Substitutions in an antibody Fv designed against NrdH-redoxin

The target was NrdH-redoxin from Gammaproteobacteria, possibly one domain of it: MTPTLTVLSRPDCELCEYLGLALQQHLQGRAALVWRDVDEREDWQRRYGLKIPVVLDANGLVVMSGTFDAARLPPALR

The starting Fv, numbered sequentially along each chain, was: VH: EVQLQQSGTVLARPGTSVKMSCKASGYTFFGGYLHWVKQRPGQGLEWIGSISHLLGKTNYKQKFKGKAKLTAVTSASTAYMEVNSLTNEDSAVYYCTRPDRRGVFLYWGQGTLVTVSA VL: DIQMTQTTSSLSASLGDRVTIGCRASQDIGKKLNWYQQKPDGAVRLLIYYANRLQSGVPSRFSGSGSGTHFSLTISNLEQEDIGTYFCHQKITSISTFGSGTKLEIK

Predicted starting complex, target first:
């Protein structure tokens, strides 16, 4: 079963697009990326709306934000 | 403070092209998409498209594909829009605008007036 | 593309009045709705974002409401400086859409 990482973003977010490319290049299919708009939920908007991109694990915990950092990934995905 | 300075008024003849500019200052140019908006006399605002110079990516409203061309020169902190095959329908004020990190168009240029007449 | 409809194209009101400008989206956009003011000289500024949040530096007599498909902008205690055209705006994808605008005049 492929683990899932959620990327919170907005349309036309350059940093979000850049982070997503770095994740995809590093992971090479070892995890699935699910893109969600941070403004979909009021709790996401309030918590993360000025901090995107934000990467969440399957439990909704923050893995990394802003820029790509492989050391912040779960050990199996590093 | 982000400021967007646009090029001056253009008087053009039908069938020609115009290339206008939008220069950013007070903020790193590659920190976001730059958007272009058209407004004909007495009409509303019409979104044309956007460009990210960092990603080399453009987005266009369908009616403007092939009509408008967006480019950017990073070293000059300047974005450009070229409108080809000009007709009277292209007579308008053209704005550049840039979203802040909330994704809202906070920063606007002063507009470039283009008048197309025979 | 998402259509944004402002059925009132112009509105005439008196100083001190309370005016409300409506905007309808052709599909559910949640609260991703912004309001802009364009002054008679052409200058555009942000008033309200995320449907009901006031932009810094904008007078508190401006307020926004709504979610989903129906939205409104309210100006209480209308002042002379409020003359201009008001546009709603959505950006839930990379394609941006403005309403047609509501021109506000003081009688």

Every structure and every effect on binding described here was predicted by computer, and none was measured.

The first round changed L to N at position H:54, K to Y at H:57 and Y to D at L:50 (H: marks the heavy chain, L: the light chain, and target residues have no prefix). H:L54 had packed against E14, H:K57 had formed a salt bridge with E17, and L:Y50 had contacted D39 and Q45. The variant was far inferior by the score, so the starting design remained the template, the best design so far. No reliable complex was predicted. Removing a positive charge near E17 and adding a negative one near D39 probably suited this acidic surface poorly.

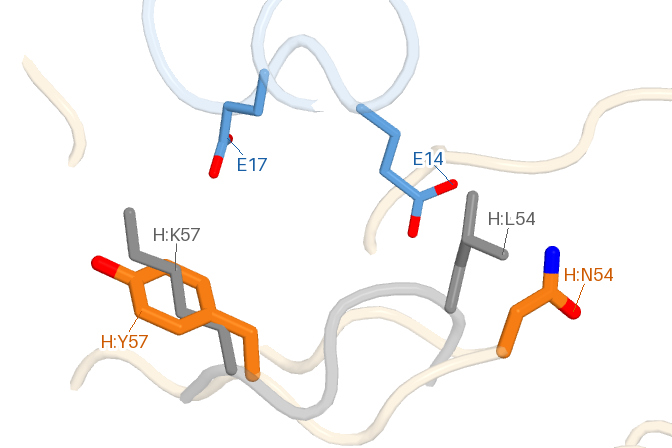
K to Y at H:57 and L to N at H:54, overlaid on the template's pose near E14 and E17, with old side chains gray, new ones orange and target residues blue. Dashes in these pictures mark polar contacts in a single prediction; the description keeps to bonds found in a majority of the models.

Round 2 combined G to R at position H:32, Y to F at H:33 and T to I at L:93. The backbone of H:G32 had hydrogen-bonded to E14, and L:T93 had grazed P11. H:Y33 had rested against D12, E14 and E17, with a hydrogen bond to E17. By the score, the result was much inferior, and its placement on the target was uncertain. Phenylalanine lacks the hydroxyl for that bond, and arginine may have crowded a site that held glycine.

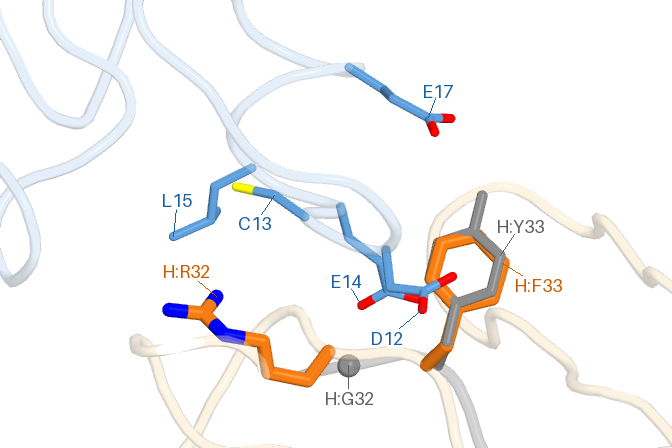
Y to F at H:33 and G to R at H:32, beside D12, C13, E14, L15 and E17.

Round 3 altered only the light chain: K to N at position L:31, N to S at L:52 and S to T at L:94. L:K31 had paired with E42, L:N52 had made no lasting contact, and L:S94 had hydrogen-bonded to D12. This variant was inferior by the score. L:N31 lost the salt bridge, and L:T94 only brushed P11 and D12. Hydrogen bonds gained and lost elsewhere apparently did not make up for these two polar contacts.

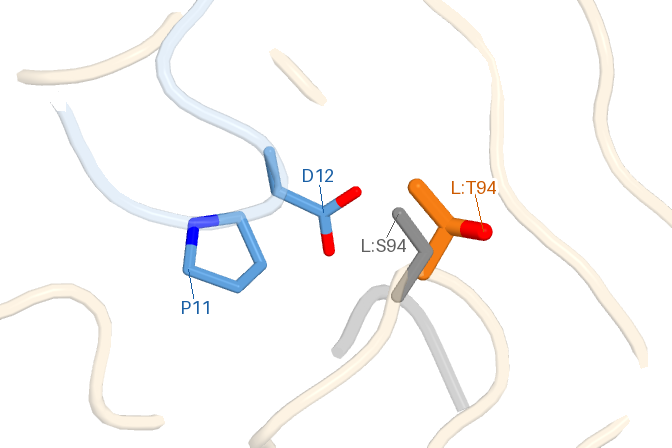
S to T at L:94, beside P11 and D12.

In round 4, K became R at position H:57, Y became L at L:50, and S became K at L:94. The old residues had engaged E17, the D39 and Q45 patch, and D12, respectively. The combination proved superior by the score, and all three substitutions entered the template. H:R57 kept the salt bridge to E17, and L:K94 added another. L:L50 still packed against D39 and Q45, although tyrosine's hydrogen bond to the D39 backbone was gone. Elsewhere, H:H35 gained a hydrogen bond to D12. Extra positive charge beside the helical E17 is a plausible reason for the gain, but no substitution was tested alone.

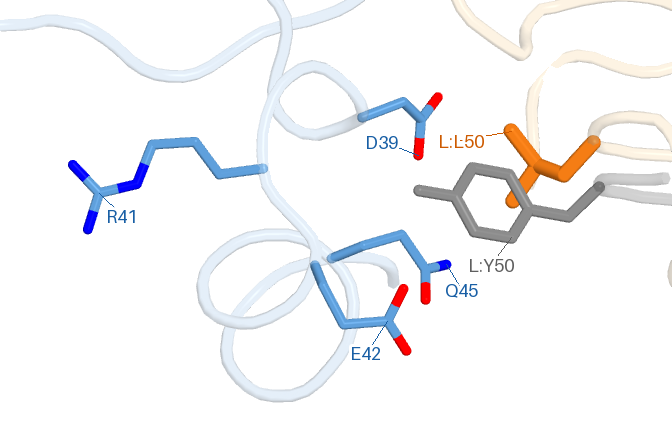
Y to L at L:50, beside D39, R41, E42 and Q45.

Round 5 tried G to Y at position H:32, K to Q at L:32 and K to H at L:91. H:G32 had bonded to E14 through its backbone, L:K32 had formed salt bridges with D37 and D39 despite lying near R10, and L:K91 had paired with D12. The score placed the variant far below the template, and no dependable binding mode emerged. Glutamine is neutral and histidine mostly so, which probably left these aspartates without charged partners.

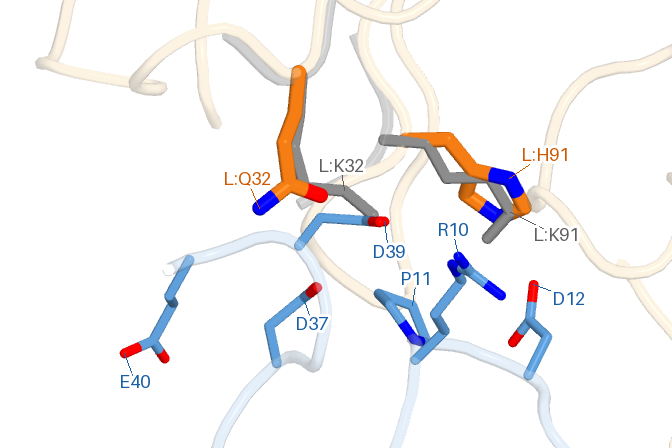
K to Q at L:32 and K to H at L:91, overlaid on the template's pose near R10, P11, D12, D37, D39 and E40.

Round 6 substituted Y to R at position H:33, R to L at H:101 and I to V at L:92. H:Y33 had spanned D12, E14 and E17, while L:I92 had only skimmed P11. H:R101, in CDR-H3, had made a backbone hydrogen bond to R10 and had both packed on and hydrogen-bonded to the target's L50. The outcome was inferior by the score. H:R33 formed a salt bridge with E17 but no longer packed on E14, and H:L101 kept only the bond to R10. H:L55 also lost its packing on E14 and Y18. The new charge pair seemingly could not replace so much close contact.

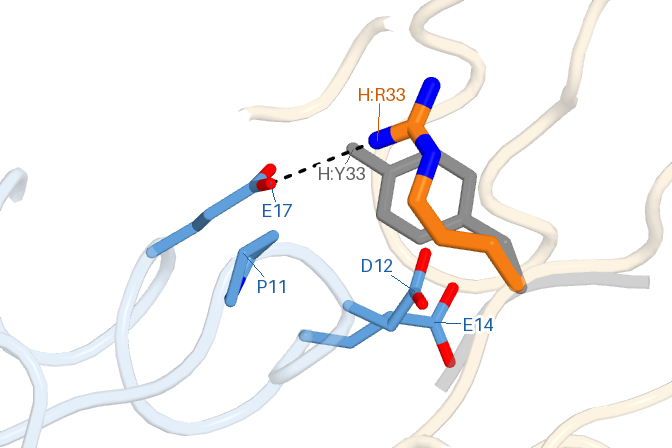
Y to R at H:33, beside P11, D12, E14 and E17.

Round 7 brought S to N at position H:50, K to N at L:32 and T to S at L:93. H:S50 had made no stable contact and L:T93 had lightly touched P11, whereas L:K32 had bridged D37 and D39. The variant was inferior by a wide margin and could not be placed with confidence. Short, neutral asparagine cannot form those salt bridges, which makes L:32 the likeliest cause.

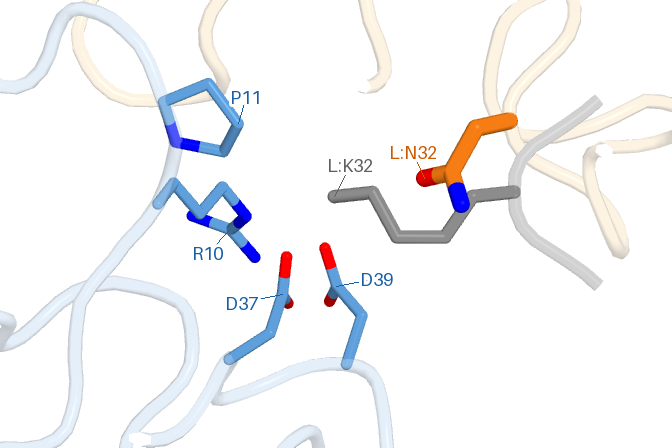
K to N at L:32, beside R10, P11, D37 and D39.

In round 8 the substitutions were S to L at position H:50, L to I at H:55 and N to D at H:59. Only H:L55 had held steady contact in the template, lying against E14, E17 and Y18 on the helix. By the score, this set was greatly inferior. H:I55 lost Y18, L:K32 stopped packing on D37, and the other two new residues stayed clear of the target. These modest changes do not explain so large a drop.

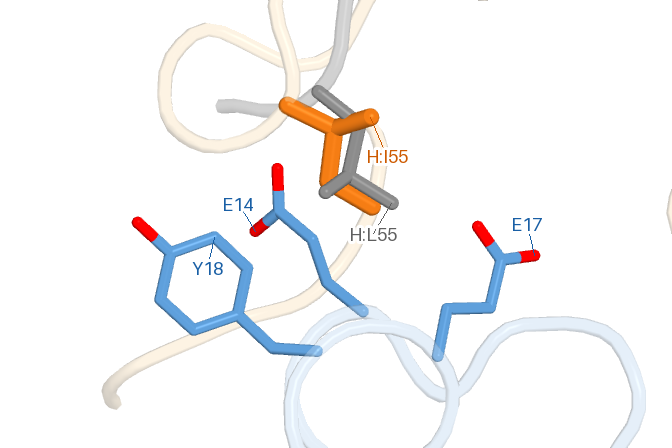
L to I at H:55, beside E14, E17 and Y18.

Round 9 changed G to Y at position H:31, K to Y at L:32 and K to N at L:94. The glycine had grazed E14, L:K32 had paired with D37 and D39, and L:K94 with E17. The design was far inferior by the score, with no trustworthy model of the complex. Losing positive charge at two acidic patches was the probable cause, though the ring at H:31 may have contributed.

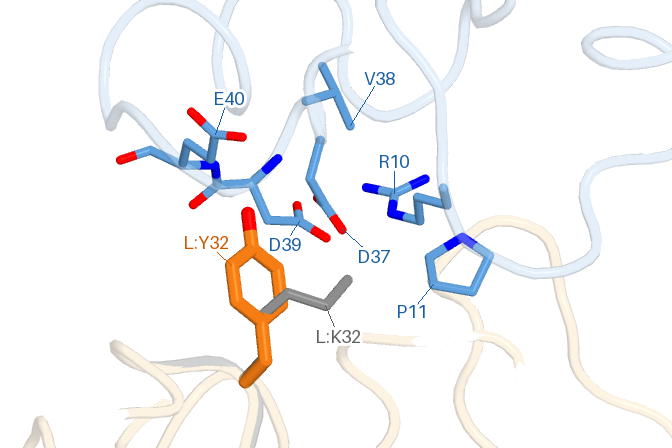
K to Y at L:32, overlaid on the template's pose near R10, P11, D37, V38, D39 and E40.

Round 10 joined G to D at position H:32 with Y to F at H:33 and L to V at L:50. The heavy-chain pair had hydrogen-bonded to E14 and E17, respectively, and L:L50 had covered D39 and Q45. A much inferior score followed. H:D32 kept the backbone bond but brought an acid close to E14. H:F33 lost E17 altogether, and the shorter L:V50 hardly reached Q45. Charge repulsion and lost contact may both have mattered.

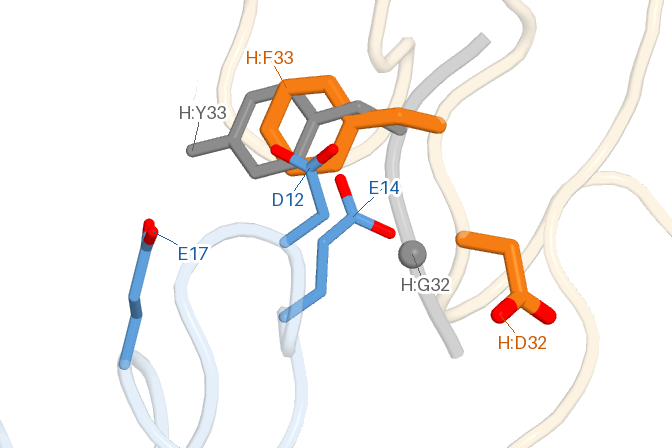
Y to F at H:33 and G to D at H:32, beside D12, E14 and E17.

In round 11, S became D at position H:52, R became S at H:101, and K became V at L:94. H:S52 had packed on and hydrogen-bonded to E14, H:R101 had contacted R10 and L50, and L:K94 had paired with E17. The variant ranked as far inferior, and its orientation remained unresolved. An aspartate facing E14, together with two lost positive charges, probably worked against the acidic helix and its surroundings.

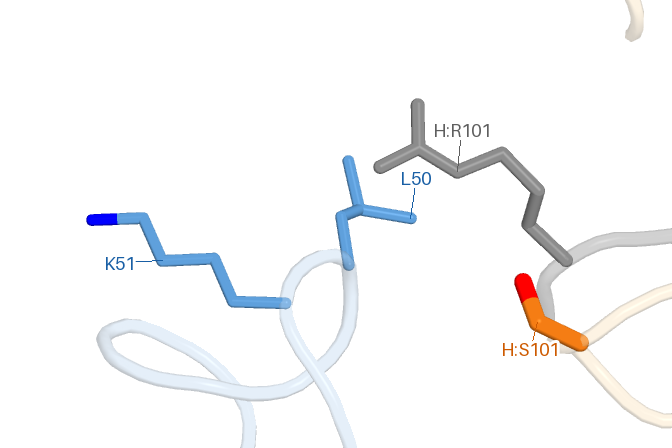
R to S at H:101, beside the target's L50 and K51.

Round 12 tested Y to E at position H:33, R to Q at H:57 and K to R at L:91. H:Y33 had lain across D12, E14 and E17, H:R57 had paired with E17, and L:K91 with D12. Judged by the score, the result was greatly inferior, and no convincing complex formed in the prediction. Glutamate among these acids would be expected to repel them, especially with the charge at H:57 removed.

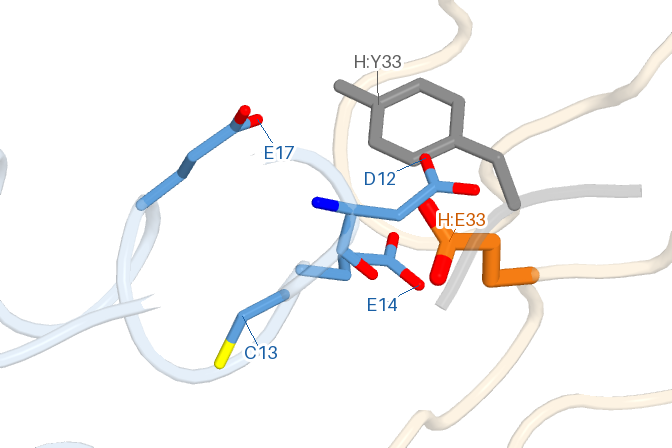
Y to E at H:33, beside D12, C13, E14 and E17.

Round 13 made the substitutions G to S at position H:31, L to V at H:54 and K to R at L:94. H:G31 had brushed E14, H:L54 had packed against it, and L:K94 had formed a salt bridge with E17. The variant was inferior by the score. All these contacts persisted, and H:V54 even reached Y18, so the contacts offer no explanation.

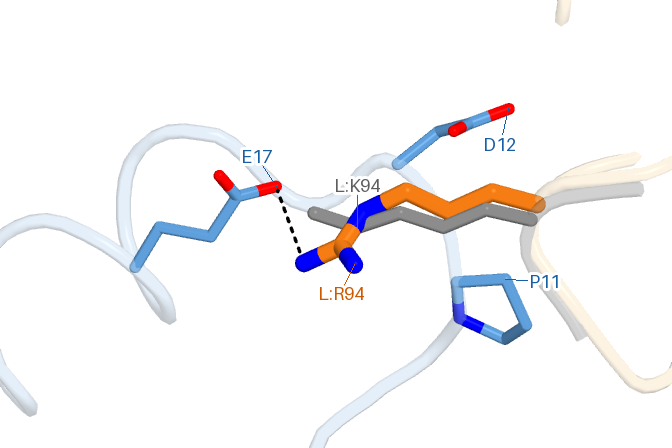
K to R at L:94, beside P11, D12 and E17.

Round 14 combined Y to R at position H:33, R to Q at H:101 and R to Y at H:102. The tyrosine had covered D12, E14 and E17. Both arginines had made backbone hydrogen bonds to R10, and H:R101 had also engaged L50. The score was inferior to the template's. H:Q101 still touched R10 and L50, and H:Y102 traded its hydrogen bond for packing on both. As in round 6, H:R33 paired with E17 while it and H:L55 lost their packing on E14, suggesting that the aromatic ring helped seat the binder on the helix.

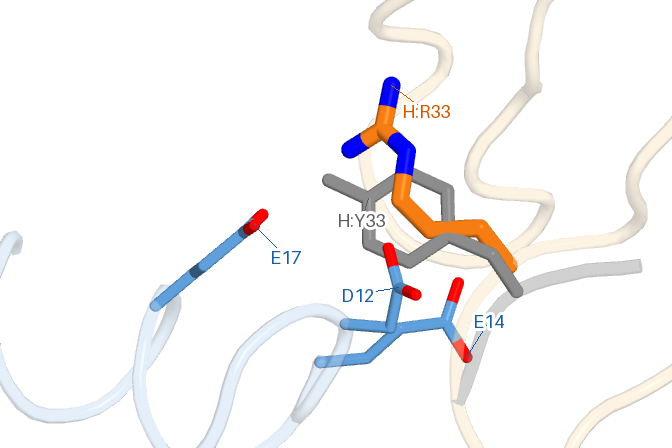
Y to R at H:33, beside D12, E14 and E17.

Round 15 changed G to D at position H:32, Y to F at H:33 and R to M at H:101, where the old residues had hydrogen-bonded to E14, E17, and the R10 and L50 pair, respectively. This design was far inferior by the score. H:D32 only skimmed E14, H:F33 again lost E17, and H:M101 packed on L50 without bonding to its backbone. The resemblance to round 10 points to the shared substitutions at H:32 and H:33, without separating them.

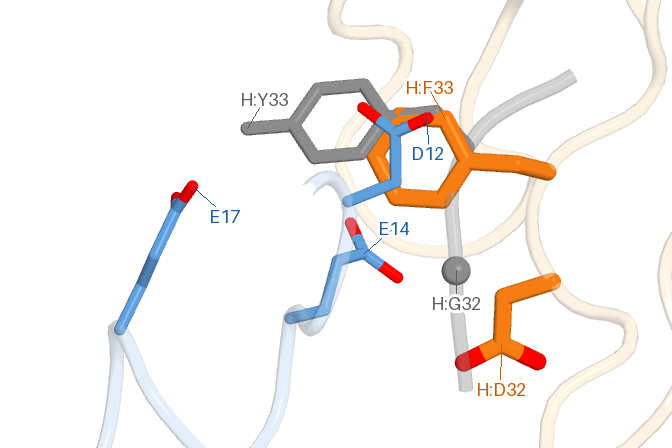
Y to F at H:33 and G to D at H:32, beside D12, E14 and E17.

Round 16 introduced S to G at position H:52, G to W at H:103 and T to V at L:93. H:S52 had hydrogen-bonded to E14, while H:G103 and L:T93 had only grazed R10 and P11, respectively. The variant was superior by the score and became the template. H:W103 packed against the loop residues R10, D12, C13 and I52 and hydrogen-bonded to the D12 backbone. H:G52 gave up the serine's bond, and L:V93 changed little. Hydrogen bonds from H:G32, H:H35 and H:R101 were lost, but H:G31 gained a backbone bond to E14 and H:L54 reached L15. The indole probably filled unused space, and glycine may have let CDR-H2 settle against the helix, although neither effect was isolated.

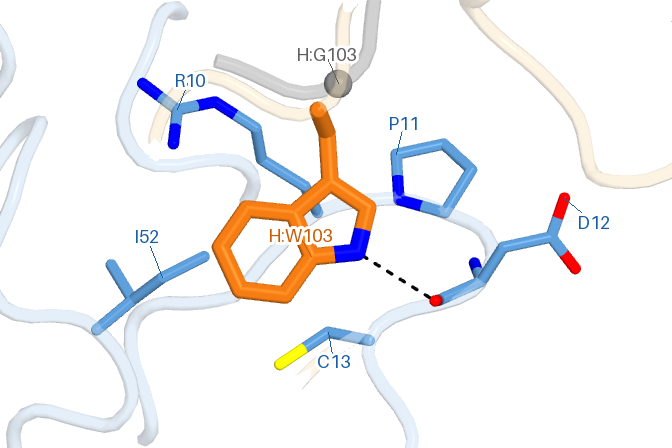
G to W at H:103, beside R10, P11, D12, C13 and I52.

This was the best design overall, carrying the substitutions of rounds 4 and 16. It was far superior to the start by the score, with a confidently predicted interface. Its sequence was: VH: EVQLQQSGTVLARPGTSVKMSCKASGYTFFGGYLHWVKQRPGQGLEWIGSIGHLLGRTNYKQKFKGKAKLTAVTSASTAYMEVNSLTNEDSAVYYCTRPDRRWVFLYWGQGTLVTVSA VL: DIQMTQTTSSLSASLGDRVTIGCRASQDIGKKLNWYQQKPDGAVRLLIYLANRLQSGVPSRFSGSGSGTHFSLTISNLEQEDIGTYFCHQKIVKISTFGSGTKLEIK

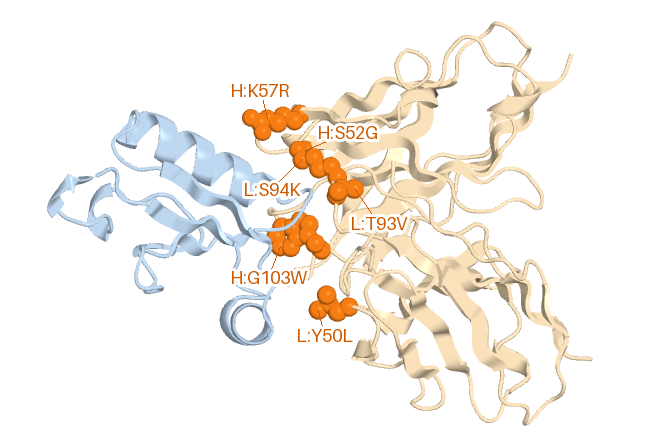
The whole final complex, with the target pale blue, the binder pale orange and side chains that differ from the start as orange spheres.

The predictions favored a binder that met this target's acids with positive side chains: L:K32 for D37 and D39, L:K91 for D12, H:R57 and L:K94 for E17, and L:R53 for E42. They also favored tyrosine at H:33, which offered both a ring for packing and a hydroxyl for E17, and tryptophan at H:103 against R10, D12, C13 and I52. In the best model, E14 was held by backbone hydrogen bonds from CDR-H1 and CDR-H2, with glycines at H:31, H:32 and H:52. Leucines at H:54 and H:55 covered the helix, and L:L50 covered D39 and Q45.

The predictions disfavored variants that put acids near E14, E17 or D39, removed the charge at L:32, or replaced H:Y33, H:G32 or H:R101. Because substitutions always came in groups, these preferences are inferences, best supported where the same pattern recurred.